# Shaping a minibinder for a Brochothrix OsmC family peroxiredoxin

An arginine projects from a helix of the target, an OsmC family peroxiredoxin from Brochothrix, beside a strand rich in glutamates and branched hydrophobic residues. An 89-residue minibinder is modelled against this site, pairing its third strand with the target's strand.

Target sequence: MIELLPGKDGLEIALPEGKMVLKRDLGYSPVELTVVAVSACATYVLESILDKQHVTYEILKTTMTYERNEEKRANPIKSIDIIFEIRADESAHAKIQKATRLIAGNCPVIQTLDEDVEVIEEIVFVD

Starting binder: MTRLERLLRRHGYRPVTPAELDAELPLAAPGEERRYAALSSSGRYRATLVLVKRNPDGSFREHVANFRGGKRTDEEAEAAYERVLRRFR

In silico complex, binder last:
């Protein structure tokens, strides 16, 4: 069971240590959390695929940006860009590139999104 | 030529098949960059873009972007491509 509790600054979710206020700038807003959930799921899927293929890699960070549809009253998310910064030997780049094409099909969070929501997985290979 | 193909050609992306992309395309020489686009037959605006850029000092950057496409207007889909393409300059 997952619970949201009222707090003085907004809704809160309990963490093993502390809590997060579900409001921008104090914690993450509901929209921001949705983007984070998509991106975290995508990262775990990519890691699972690469680990099974015995690829040597290091994901240094996952950066996400998003856009909302300002032409609809609720301003729903219309696109999410997920950017992986990966360190890996050049010989592994082709396998990693191929693995990223499998993320959307294996990611339950992405599959839950309305088909009209664009999801873009990007890789920047770093030295 | 589709709208997507025209857009990608304008940005210097050379079309390849997904199989060709999987076969490891050549890396750019120092000071050079190469751009490839693998268009999917399974959906409009579904594609993988690959940019390989080798700086004059020999350092290397490779950017990959996968677009899942979907039920979008042409304008919305092209805007998504343009946003990514501006990031990988």
């Amino acid at each position: 069971m997952i619970e949201l509790l009222p707090g003085k600054d907004g809704l809160e979710i309990a963490l093993p240590e502390g809590k997060m206020v579900l409001k921008r700038d104090l914690g993450y807003s509901p929209v921001e959390l949705t983007v984070v959930a998509v991106s975290a799921c995508a990262t775990y899927v990519l890691e699972s695929i690469l680990d099974k293929q015995h690829v040597t890699y290091e994901i240094l960070k996952t950066t996400m940006t998003y856009e909302r549809n300002e032409e609809k009253r609720a301003n729903p998310i219309k696109s999410i860009d997920i950017i992986f910064e990966i360190r890996a030997d050049e010989s592994a780049h082709a396998k990693i590139q191929k693995a990223t094409r499998l993320i959307a099909g294996n990611c339950p969070v992405i599959q839950t999104l309305d088909e009209d929501v664009e999801v873009i997985e990007e890789i920047v290979f770093v030295d | 030529m589709t709208r997507l193909e025209r857009l990608l050609r304008r940005h210097g992306y050379r079309p390849v098949t997904p199989a060709e992309l999987d076969a490891e395309l050549p890396l750019a020489a120092p000071g050079e960059e190469r751009r490839y686009a693998a268009l999917s037959s399974s959906g409009r605006y579904r594609a993988t873009l690959v940019l390989v850029k080798r700086n004059p000092d020999g350092s290397f950057r490779e950017h990959v972007a996968n677009f899942r496409g979907g039920k979008r207007t042409d304008e919305e889909a092209e805007a998504a491509y343009e946003r990514v393409l501006r990031r990988f300059r």

Every structure and binding effect here is a computed, presumably sensible estimate, and none has been measured. Each step swaps binder residues in the template, meaning the best design so far.

## Step 1: Leu21Met, Arg54Val, Ala65Pro

Leu21 in helix 2 rests on target Gln97, Arg54 in strand 2 forms a salt bridge with target Glu90, and Ala65 in strand 3 grazes the target strand. What do these swaps do?

Prediction: Predicted affinity falls sharply, and the template stays. No reliable complex emerges. Proline lacks a backbone NH and may disrupt the pairing strand, though the other swaps could contribute.

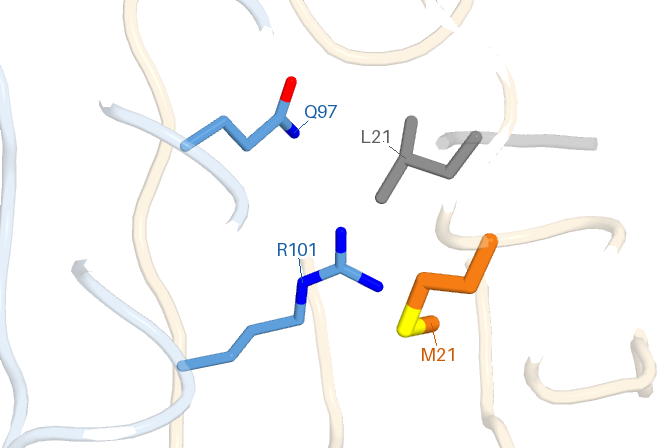
Leu21Met near target Gln97 and Arg101, with the old side chain gray, the new one orange and target residues blue. Dashes in these pictures mark polar contacts in a single prediction; the description keeps to bonds found in a majority of the models.

## Step 2: Lys71Pro

Lys71, in the loop after strand 3, forms a salt bridge with target Glu115. How does proline fare here?

Prediction: Predicted affinity rises, and Lys71Pro enters the template. Pro71 lies against target Glu118, while binder Arg68 and Gly69 gain backbone hydrogen bonds to target Val119 and Glu118, respectively. A stiffer loop may help extend the strand pairing.

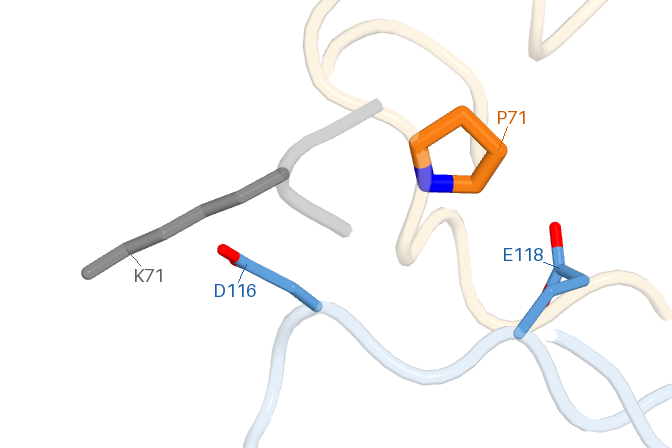
Lys71Pro near target Asp116 and Glu118, with the old binder laid onto the new pose.

## Step 3: Leu21Ala, His63Leu, Gly69Asp

Leu21 touches target Gln97 and Arg101, His63 in strand 3 skims target Ile123 and Val124, and the loop backbone at Gly69 bonds to target Glu118. What follows from replacing them?

Prediction: The predicted effect is strongly negative, so the template is kept. The binder cannot be placed with confidence. Aspartate might repel target Glu118 or restrict the loop, but its role is not isolated.

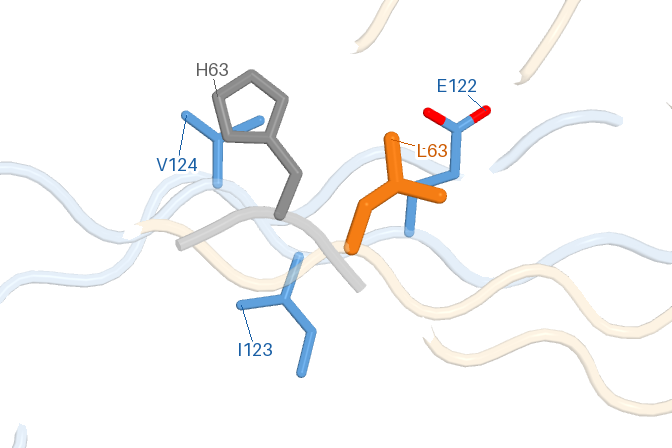
His63Leu laid onto the earlier pose, near target Glu122, Ile123 and Val124.

## Step 4: Pro18Glu, Phe60Leu

Pro18 in helix 2 has no lasting target contact, while Phe60 in strand 3 leans on target Glu90 and His93. Which way does this pair move the design?

Prediction: Predicted affinity is higher, and both swaps carry forward. Leu60 keeps only the contact with target Glu90, and Glu18 finds no steady partner at this stage. The contacts do not explain the gain.

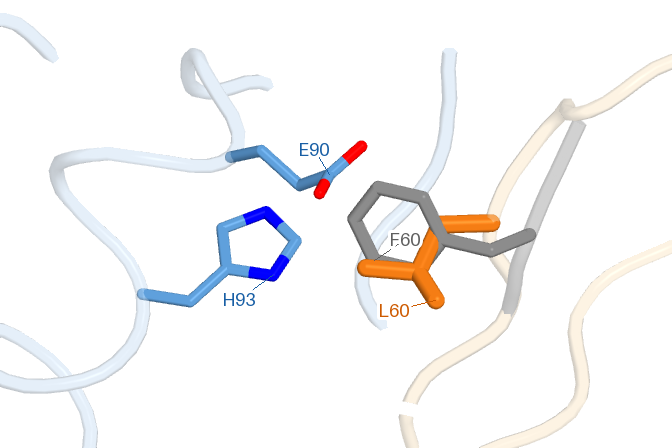
Phe60Leu beside target Glu90 and His93.

## Step 5: Glu24Leu, Arg54Lys, Ala65Asn

Glu24 in helix 2 touches target Ala94, Arg54 pairs with target Glu90, and Ala65 brushes the target strand. How does the design respond?

Prediction: Predicted affinity falls steeply, leaving the template as it is. The model settles on no clear arrangement. Lysine preserves the charge at 54, so arginine's shape may matter, or the cause may lie elsewhere, such as asparagine's poor fit to strands.

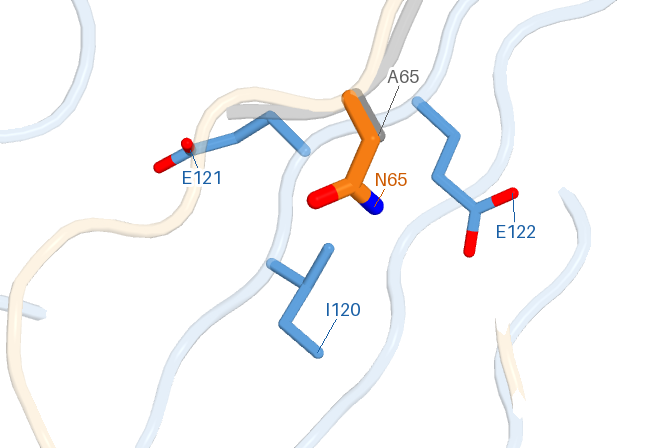
Ala65Asn laid onto the earlier pose, near target Ile120, Glu121 and Glu122.

## Step 6: Leu60Tyr, Phe67Asn, Ala80Leu

Leu60 meets target Glu90, Phe67 in strand 3 covers target Glu118 and Ile120, and Ala80 in helix 3 just reaches that isoleucine. What comes of redistributing the bulk?

Prediction: Predicted affinity is much lower, and the swaps are dropped. Tyr60 hydrogen-bonds to target His93 and Gln97, and Leu80 touches target Glu118, but Asn67 loses target Ile120. Giving up that hydrophobic contact may outweigh the additions.

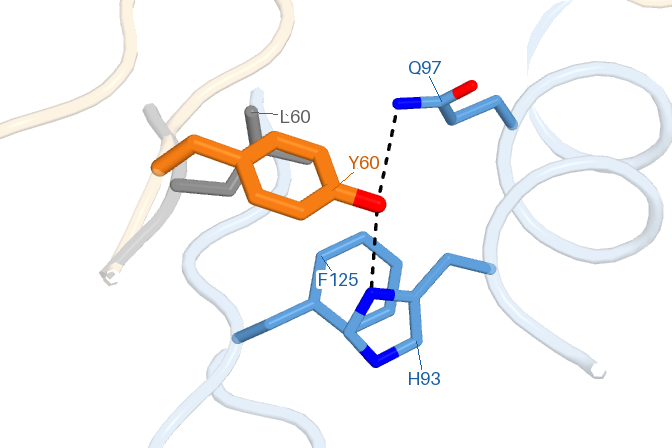
Leu60Tyr with target His93, Gln97 and Phe125, the old binder laid onto the new pose.

## Step 7: Glu24Phe, Arg54Ile

Glu24 sits against target Ala94, and Arg54 bridges to target Glu90. What if both become hydrophobic?

Prediction: The predicted effect is large and negative, and the template stands. Neither new side chain holds a target contact, and binder Leu60 also leaves target Glu90. The lost salt bridge may anchor this end of the interface, though either swap could be responsible.

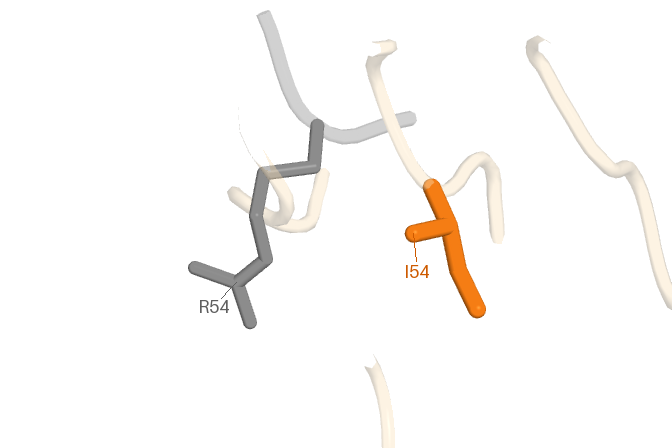
Arg54Ile, with the old binder laid onto the new pose and no target residue close enough to draw.

## Step 8: Ala65Lys

Ala65 only brushes target Ile120, Glu121 and Glu122. What does a lysine do near these glutamates?

Prediction: Predicted affinity falls a long way, so alanine stays. Lys65 rests on target Ile120 without forming a salt bridge, and binder Leu21 and Asn66 lose packing against the target helix. The longer side chain probably shifts how the binder sits.

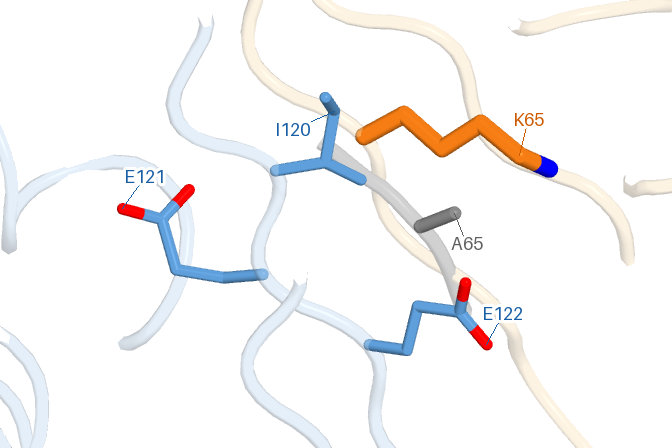
Ala65Lys beside target Ile120, Glu121 and Glu122.

## Step 9: Arg87Met

Arg87 in helix 3 forms salt bridges with target Asp81 and Glu122 and touches target Ile83. What happens without its charge?

Prediction: Predicted affinity is about unchanged, and the template keeps arginine. Met87 scarcely reaches target Ile83, while binder His63 gains contact with target Glu122. The bridges may add little net stability, as is common where water competes for charges.

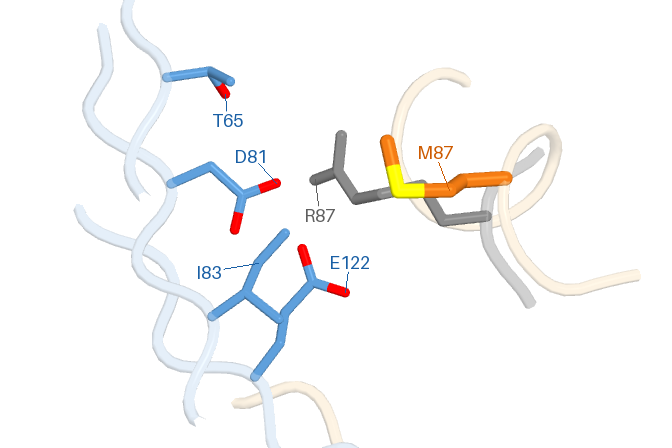
Arg87Met among target Thr65, Asp81, Ile83 and Glu122.

## Step 10: Glu62Ile

Glu62 in strand 3 hydrogen-bonds to target His93 and pairs backbones with target Phe125. How does isoleucine compare?

Prediction: Predicted affinity is far lower, and glutamate remains. Ile62 touches target Gln97 and Phe125, but the histidine bond disappears and its backbone partner becomes target Ile123. Glutamate seems to help keep the strands aligned.

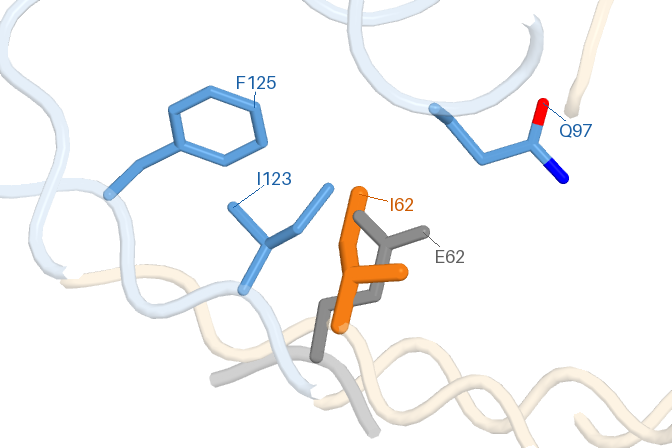
Glu62Ile with target Gln97, Ile123 and Phe125, the old binder laid onto the new pose.

## Step 11: Phe67Lys

Phe67 lies across target Glu118 and Ile120. What is the effect of trading its ring for a positive charge?

Prediction: The predicted effect is heavily negative, and Phe67 stays. Lys67 forms a salt bridge with target Glu118 but leaves target Ile120, and the backbones of binder Arg68 and Gly69 lose their bonds to that glutamate. As in step 6, covering the isoleucine appears important.

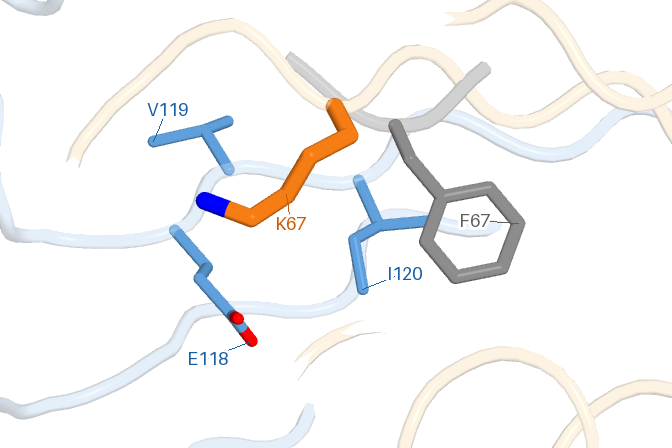
Phe67Lys beside target Glu118, Val119 and Ile120.

## Step 12: Leu25Phe, Tyr36Gln, Arg68Tyr

Leu25 in a loop and Tyr36 in strand 1 lack steady target contacts. Arg68 in strand 3 touches target Ile110 and Val119 and bonds to the target backbone at Ile110, Asp114 and Val117. Where do these swaps lead?

Prediction: Predicted affinity rises, and all three join the template. Phe25 nestles among target His93, Ala94, Gln97 and Phe125. Tyr68 fits against target Ala104, Ile110 and Val119 and hydrogen-bonds to target Gln111, while Gln36 stays out of contact. Both rings plausibly bury more surface, but their contributions cannot be separated.

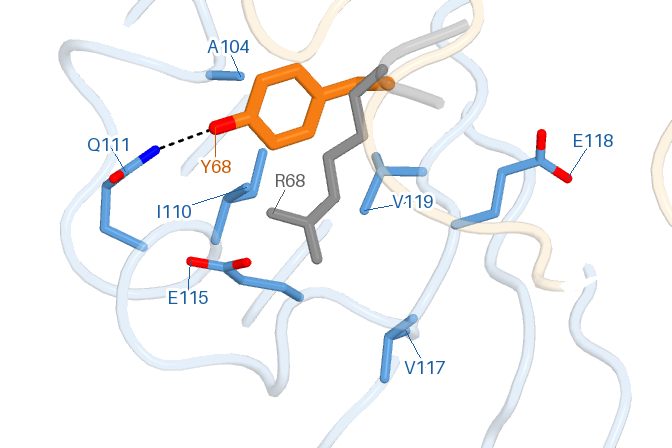
Arg68Tyr among target residues including Ala104, Ile110, Gln111 and Val119.

## Step 13: Asn66Lys, Arg83Asn

Asn66 in strand 3 hydrogen-bonds to target Thr100 and Glu121, and Arg83 in helix 3 bridges to target Glu67 and Asp81. What does relocating a positive charge do?

Prediction: Predicted affinity is lower, and neither swap is kept. Lys66 retains the backbone pairing but sits near target Arg101, while Asn83 offers only a hydrogen bond to target Glu67. Charge repulsion and the lost salt bridges could each play a part.

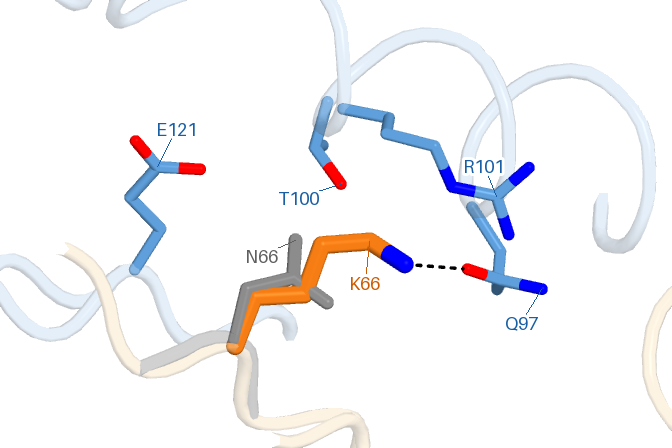
Asn66Lys near target Gln97, Thr100, Arg101 and Glu121.

## Step 14: Phe25Tyr, Ser41Val, Glu62Ala

Phe25 and Glu62 both touch target His93 and Phe125, whereas Ser41, in a loop, has no regular target partner. How does this combination fare?

Prediction: The predicted effect is negative, and the template holds. Tyr25 loses target Phe125, and Val41 gains no partner. Ala62 keeps its backbone pairing but loses target His93, a possible cause that echoes step 10.

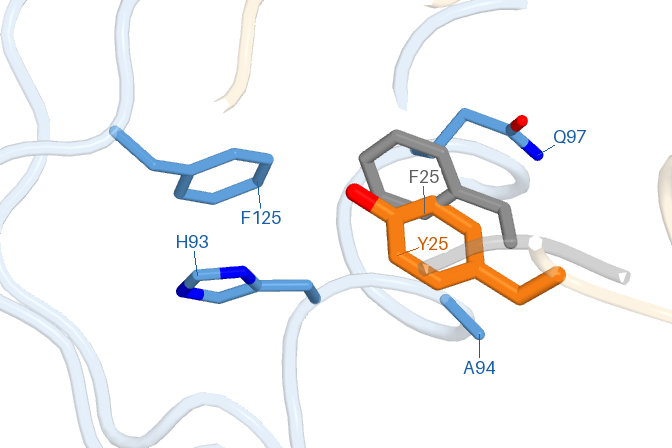
Phe25Tyr with target His93, Ala94, Gln97 and Phe125.

## Step 15: Arg44Tyr, Tyr45Met, Val64Ile

In a binder loop, Arg44 touches target Glu115, and Tyr45 lies on target Arg101 while bonding to target Thr100, Ala104 and Glu121. Val64 in strand 3 meets target Gln97 and Ile123. What is the net result?

Prediction: Predicted affinity stays roughly level, and the template is retained. Tyr44 touches target Gln111, Met45 keeps only target Arg101, and Ile64 reaches target Phe125 with its backbone pairing intact. Gains such as a salt bridge from binder Asp22 to target Lys98 may offset the losses.

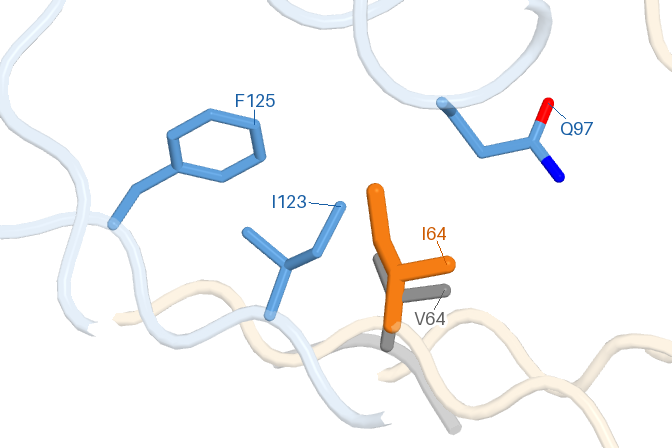
Val64Ile beside target Gln97, Ile123 and Phe125.

## Step 16: His63Met, Phe67His, Gly70Tyr

His63 rests on target Val124, Phe67 covers target Ile120, and loop residue Gly70 pairs backbones with target Glu115. What do their replacements bring?

Prediction: Predicted affinity falls greatly, and the swaps are set aside. No dependable bound structure appears. Histidine may cover the isoleucine poorly, or tyrosine may prevent a loop shape that glycine allows.

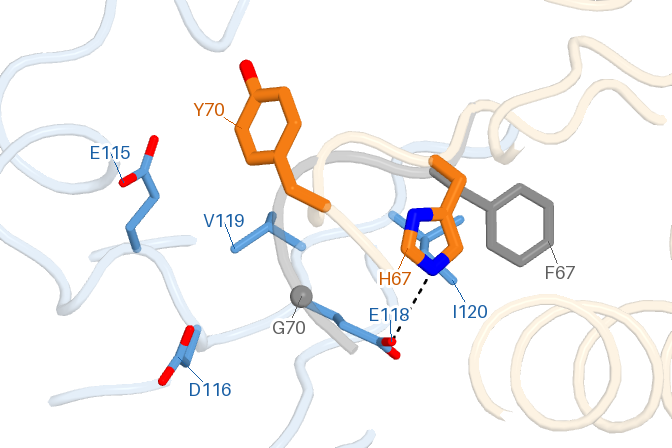
Phe67His and Gly70Tyr near target Glu115, Asp116, Glu118, Val119 and Ile120.

## Step 17: Tyr68Met, Arg87Tyr

Tyr68 contacts target Ala104, Ile110 and Val119 and bonds to target Gln111, while Arg87 bridges to target Asp81 and Glu122. How do these swaps turn out?

Prediction: Predicted affinity is much lower, and the template stays. Met68 keeps the hydrophobic contacts but loses the glutamine bond, and Tyr87 touches only target Ile83. Since step 9 tolerates losing the bridges, suspicion falls on position 68, although a ring at 87 could carry its own cost.

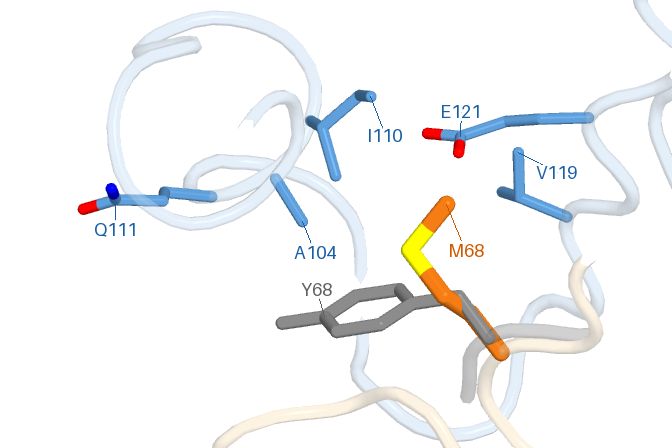
Tyr68Met among target Ala104, Ile110, Gln111, Val119 and Glu121.

## The resulting design

The best design is the template from step 12, carrying Pro18Glu, Leu25Phe, Tyr36Gln, Phe60Leu, Arg68Tyr and Lys71Pro. Its predicted affinity is far higher than the starting binder's, and its interface is modelled with confidence.

Final binder: MTRLERLLRRHGYRPVTEAELDAEFPLAAPGEERRQAALSSSGRYRATLVLVKRNPDGSLREHVANFYGGPRTDEEAEAAYERVLRRFR

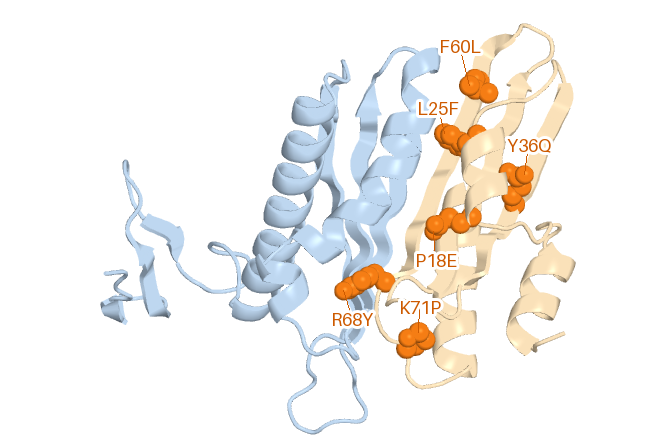
The whole final complex, with the target pale blue, the binder pale orange and side chains that differ from the start as orange spheres.

## What this target wants

The predictions favor a binder strand whose positions 62, 64, 66 and 68 pair backbones with target Phe125, Ile123, Glu121 and Val119. Single swaps give the clearest support to glutamate at 62 for target His93, a small alanine at 65, a hydrophobic ring at 67 over target Ile120, and proline at 71 in the following loop.

Combined swaps suggest, less firmly, phenylalanine at 25 between the target's helix and strand, leucine at 60, a neutral hydrogen-bonding residue at 66, and tyrosine at 68 for both packing and a bond to target Gln111. In the favored design, binder Arg54 and Arg83 meet acidic target residues, while binder Glu18 and Asp22 pair with target Arg101. The charge at binder position 87 appears dispensable.

The predictions argue against bulk or proline at 65, polar replacements at 67, losing the bond to target His93, and placing positive charge beside target Arg101. They give little reward to a new contact that comes with disturbed strand pairing.